Sequence variants of a minibinder against a bacterial FidL-like membrane protein

The target is a bacterial FidL-like membrane protein with the sequence: MLKSNKVFVWSVCASVIFSASINYAYFKSTRLIYTCSSELTLAYPDGYRIYASFIGFNYSDGSGLSTYRGTVINGDKEYILNSDMPYRIQGAKVKSITYDQTVKKNNDTVPEDITFKKMLSKDSTYYLSFYASPDGDVIVKDRGSVTYICSH

The starting minibinder has the sequence: GPRRKLEISAEYAYIPNEDGEMADMFVVRVKLFEDGELVKSAVLPYPAEEDPDGLGVAFIVAQFMLQ

Every structure and binding outcome described here comes from computation rather than experiment.

The first mutant is E18N+I60L, with the starting design as its parent. Binder loop residue E18 hydrogen-bonds to target S145, and I60, in the binder helix, rests against target I97, Y99, Y126 and L128. With both swaps, predicted binding drops. N18 keeps the hydrogen bond, while L60 loses target Y99 and Y126. Leucine may fit this aromatic pocket less well, but its effect is not isolated.

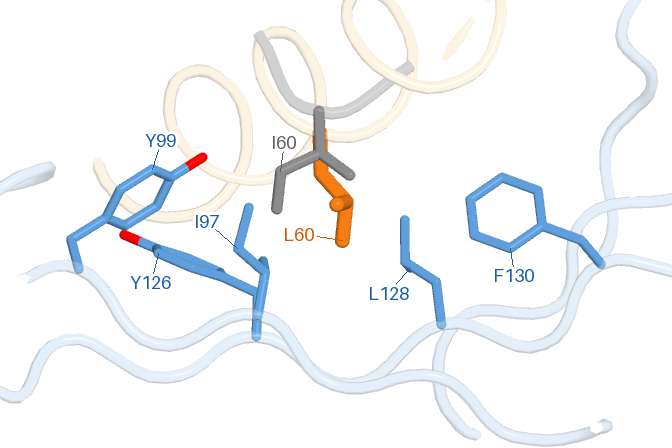
I60L beside target I97, Y99, Y126, L128 and F130, with the old side chain gray, the new one orange and target residues blue. Only one of the repeated predictions is pictured each time, with dashes for its possible hydrogen bonds; a bond that most other predictions lack is treated as absent in the text.

E18H+L66M changes the same loop position along with helix residue L66, which contacts target C36, S38 and F54. Placed in the parent, the pair shifts predicted binding sharply for the worse. The mutant cannot be positioned reliably on the target, so no contacts explain the loss, and neither swap can be singled out.

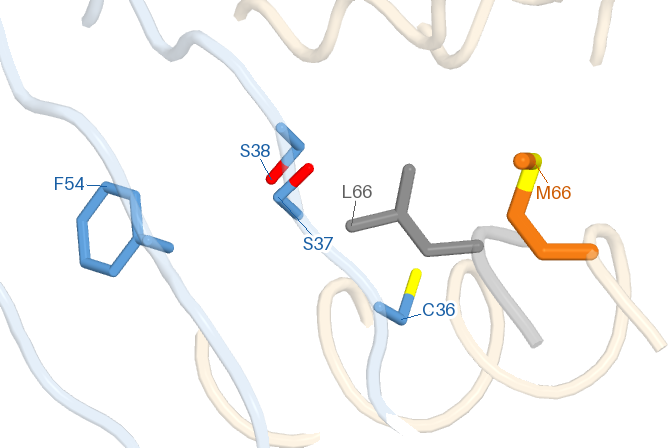
L66M with target C36, S37, S38 and F54.

I8R alters the binder's first strand, where I8 lies against target L40 and L42 and forms backbone hydrogen bonds with target T41 and A43. The swap is a major setback for modelled binding. No dependable bound arrangement emerges. A likely reason is that a long, charged side chain is poorly tolerated among leucines where the two proteins pair their strands.

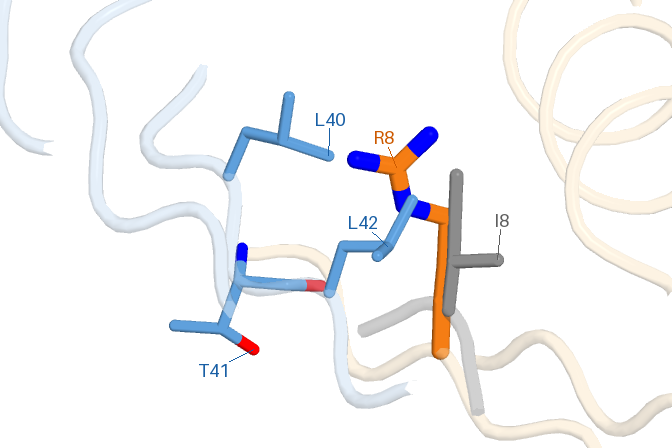
I8R laid onto the parent's pose, near target L40, T41 and L42.

E18N alone replaces the glutamate that hydrogen-bonds to target S145 with a shorter, neutral amide. This mutant is predicted to bind the target far more weakly, and its placement is uncertain. Every mutant lacking E18 fares worse, suggesting that glutamate's reach or charge matters. However, N18 keeps the bond in E18N+I60L, and the contacts do not explain why that pair suffers less.

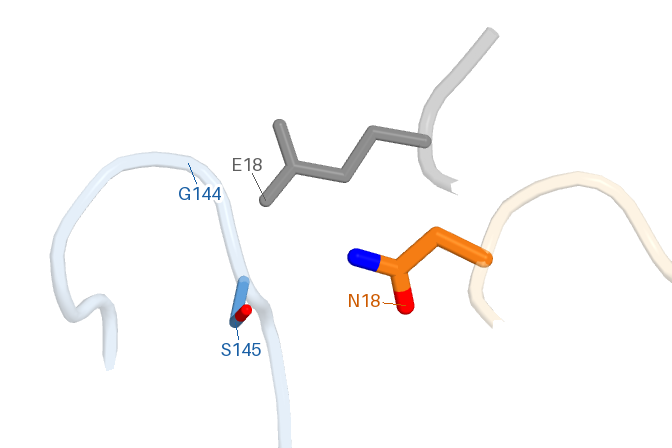
E18N next to target G144 and S145.

L6F enlarges a first-strand residue that touches target S38 and L40 and pairs its backbone with target E39 and T41. For predicted binding, the swap is detrimental. F6 retains these contacts and binder F59 gains target L40, but binder Q67 loses its hydrogen bond to target Y34. The bulkier ring may nudge the end of the helix out of position.

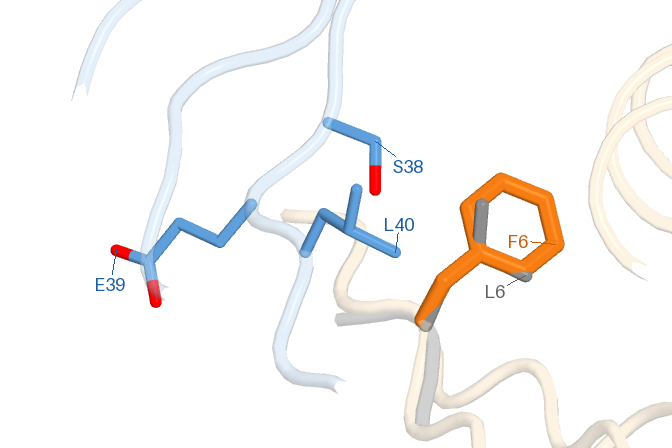
L6F alongside target S38, E39 and L40.

S9Q+A10L lies further along that strand. S9 only grazes target A43, while A10 pairs with the backbone of A43 and touches target Y44. Given these swaps, computed binding stays about level, and the parent is retained. Q9 remains peripheral, L10 adds target L42, and contacts form elsewhere with target F116, Y126 and D142. There appears to be room here for larger side chains, but little reward.

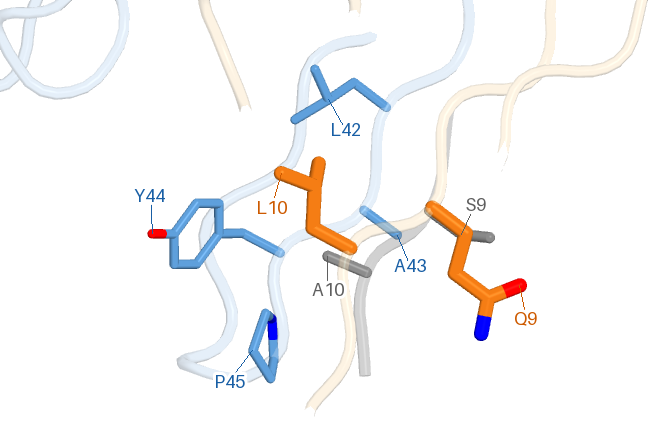
S9Q+A10L with target L42, A43, Y44 and P45.

S41T+P52E combines swaps in the third strand and the helix. S41 pairs with the backbone of target C150 and hydrogen-bonds to target H152, while P52 just brushes target M119. Together the swaps shift predicted binding favorably, and this mutant becomes the parent. Binder T41 keeps those bonds and also leans against H152, whereas E52 makes only marginal contacts. Binder Y12 gains a hydrogen bond to target Y44, and binder E50 replaces D53 in the salt bridge to target R143. Threonine's preference for strands or the removal of proline from the helix could be responsible.

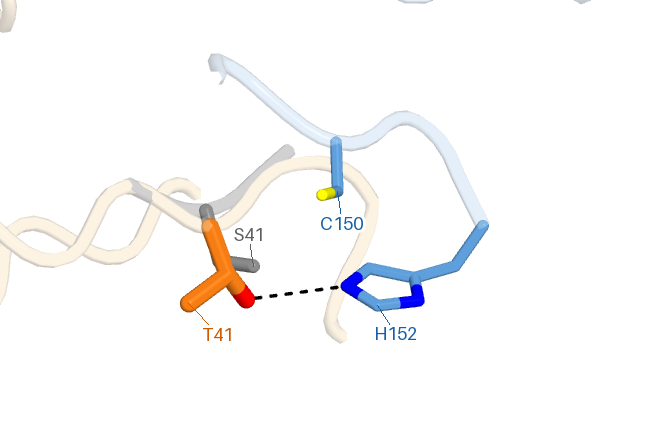
S41T beside target C150 and H152.

K40H+L44T changes third-strand residues that lie against target I149 and T147, respectively. Introduced into the new parent, the pair is a large setback for predicted binding. T44 keeps T147 and hydrogen-bonds to its backbone, but H40 scarcely reaches I149, and binder L38 and V39 lose their hold on target H152. The strand pairing seems to fray at this end, through either swap or both.

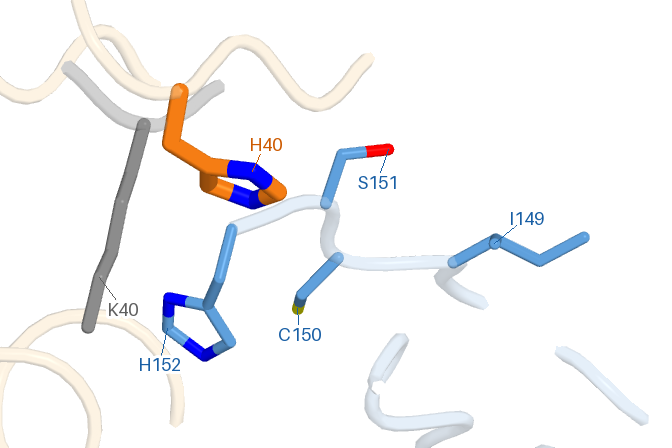
K40H near target I149, C150, S151 and H152.

V57Y puts an aromatic ring at a helix position that touches target Y126 and L128. Overall, the mutant is expected to bind about as well as the parent, and it is not kept. Y57 preserves both contacts and hydrogen-bonds to the backbone of target Y127. Losses elsewhere, including the bond between binder V43 and target T147, may cancel that gain.

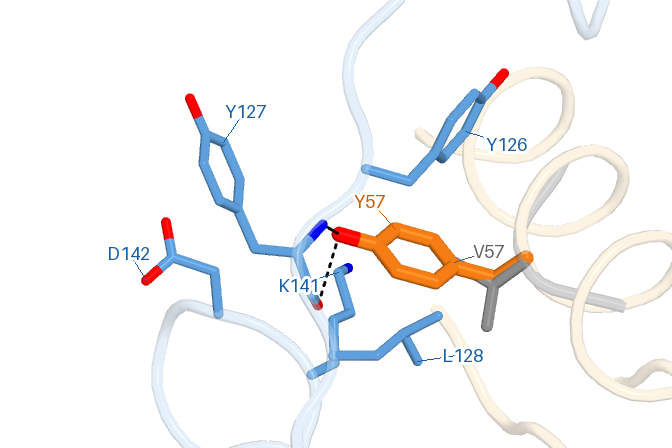
V57Y among target Y126, Y127, L128, K141 and D142.

R4T+M65K alters first-strand residue R4, which contacts target S38 and pairs with the backbone of target E39, and helix residue M65, which touches target I149. For modelled binding, the combination is strongly detrimental, and it yields no trustworthy complex. A lysine charge beside the nonpolar I149 is a plausible cause, although R4T may also contribute.

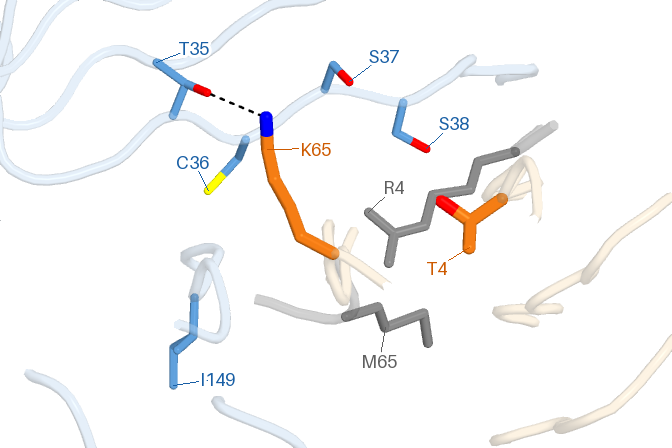
R4T+M65K with target T35, C36, S37, S38 and I149.

L66E introduces an acid where leucine sits against target C36, S38 and F54. With this swap, predicted binding falls. E66 still touches C36 and F54 and forms hydrogen bonds with target Y34 and S38. However, binder R4 and L6 lose their hydrogen bonds to S38, and binder F59 loses target F116. The carboxylate may compete with the first strand for S38 while suiting its nonpolar neighbors poorly.

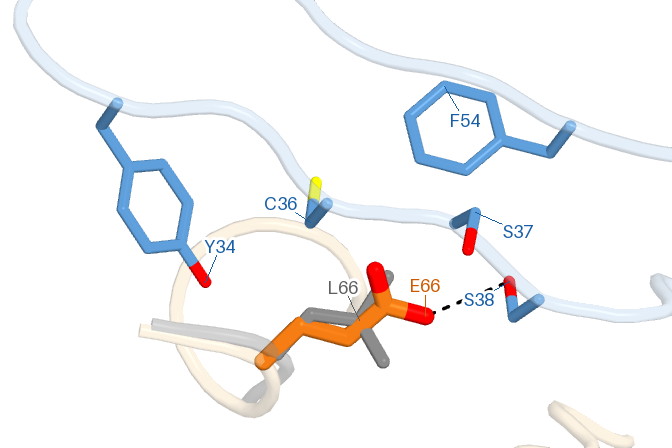
L66E beside target Y34, C36, S37, S38 and F54.

D53H changes a helix residue that, in the current parent, has no salt bridge and only skims target Y126. The swap moves computed binding in a favorable direction and is carried forward into the parent. H53 settles against target Y126 and R143 and hydrogen-bonds to target D142 and R143. Elsewhere, binder K5 gains a backbone hydrogen bond to target S38, and binder I8 loses target L40. Histidine probably suits this mixed patch because its ring offers both a flat surface and hydrogen bonding, without placing a negative charge near D142.

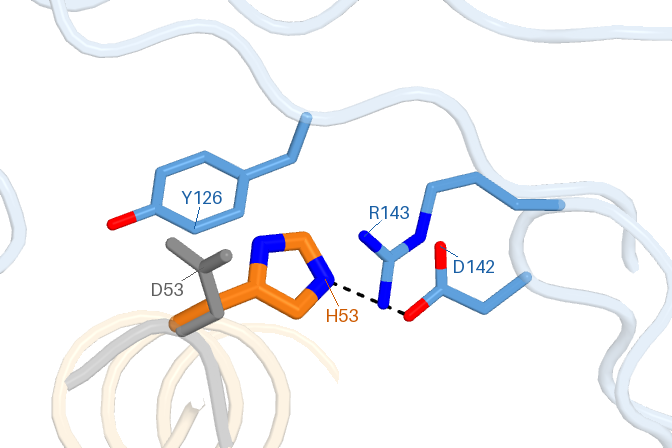
D53H with target Y126, D142 and R143.

T41E replaces the binder threonine that pairs with the backbone of target C150 and hydrogen-bonds to target H152. It is a neutral change for predicted binding and is not adopted. E41 keeps the backbone pairing but loses the bond to H152, which suggests that this side-chain bond is dispensable.

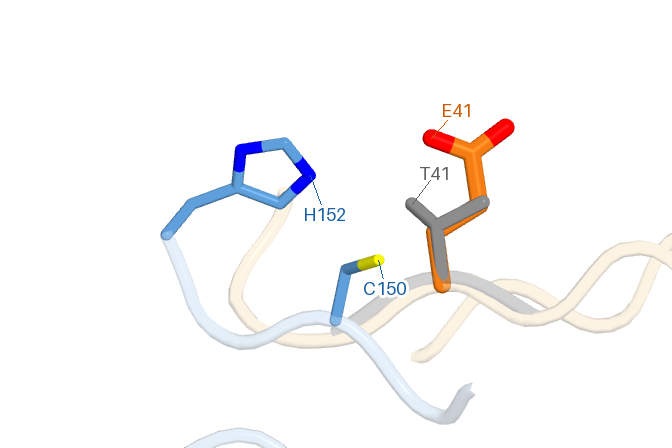
T41E next to target C150 and H152.

K40L substitutes leucine for the lysine lying against target I149. On balance, the mutant is predicted to bind much as the parent does, so lysine stays. The leucine keeps I149 and adds target S151. Lysine's aliphatic stem, which leucine can mimic, probably matters more here than its charge.

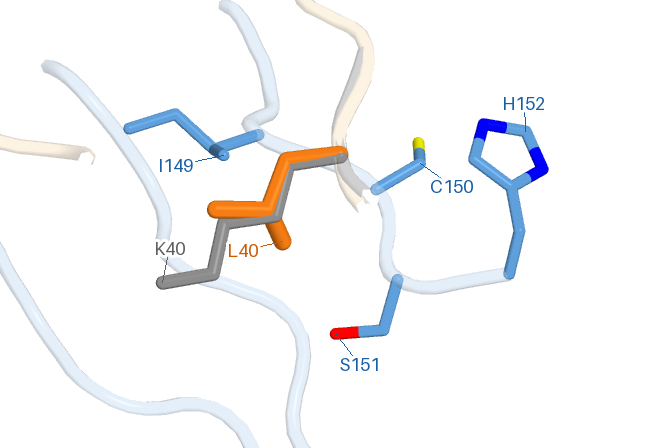
K40L alongside target I149, C150, S151 and H152.

I15L affects a first-strand residue with no persistent contact with the target. For computed binding, the swap is neutral, and the parent is unchanged. L15 does not engage the target either, as seems reasonable for a conservative change away from the interface.

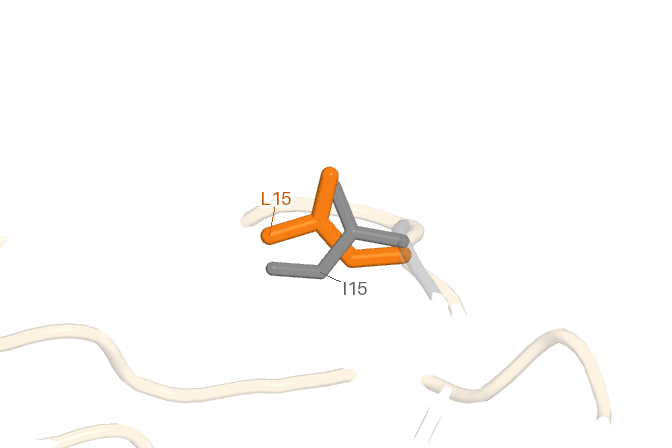
I15L, with no target residue close enough to be drawn.

L38N+A42I changes third-strand residues that touch target H152 and I149, respectively. Given both swaps, predicted binding declines. N38 loses H152, and I42 only grazes target C150. The backbone bonds from binder V39 and T41 to target H152 and C150 also disappear. Added bulk at position 42 may pry the strands apart, or the loss of leucine may loosen their end.

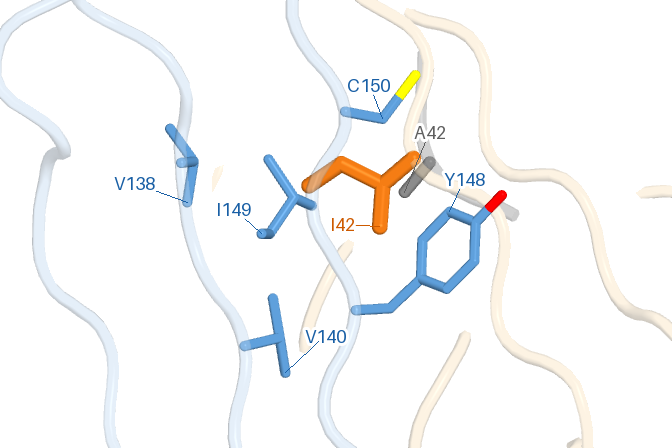
A42I among target V138, V140, Y148, I149 and C150.

The best design overall carries S41T+P52E+D53H. It is predicted to bind far better than the starting design, and its interface is modelled with confidence. Its sequence is: GPRRKLEISAEYAYIPNEDGEMADMFVVRVKLFEDGELVKTAVLPYPAEEDEHGLGVAFIVAQFMLQ

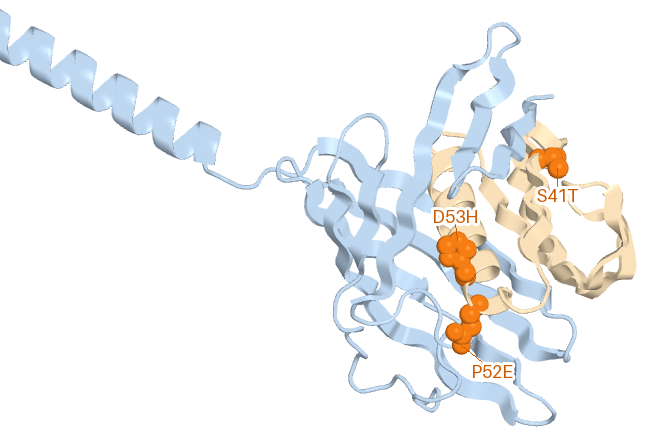
The whole final complex, with the target pale blue, the binder pale orange and the side chains that differ from the start as orange spheres.

The predictions favor a binder that pairs its backbone with the target along both E39 to A43 and C150 to H152, and lays a largely hydrophobic helix on the target's nonpolar face. In the binder's first strand, they favor aliphatic L6 and I8 over phenylalanine at 6 or arginine at 8, while positions 9, 10 and 15 tolerate the swaps tested. In the third strand, position 40 accepts lysine or leucine, and position 41 threonine or glutamate. Combinations that break backbone pairing there, such as K40H+L44T and L38N+A42I, are best avoided.

In the binder helix, the predictions favor leucine over an acid at position 66 and support keeping I60 and M65, although the evidence for those two comes only from paired swaps. Position 57 accepts valine or tyrosine. L55, F59 and F64 supply broad nonpolar contact, and Q63 hydrogen-bonds to target S66 and Y87, but none of these is varied. Near target D142 to S145, the preferred binder residues are glutamate at 18 and histidine at 53, the latter tested only alongside S41T+P52E, where binder E50 bridges to target R143. Added contacts alone do not ensure better predicted binding, particularly when they cost hydrogen bonds along the paired strands.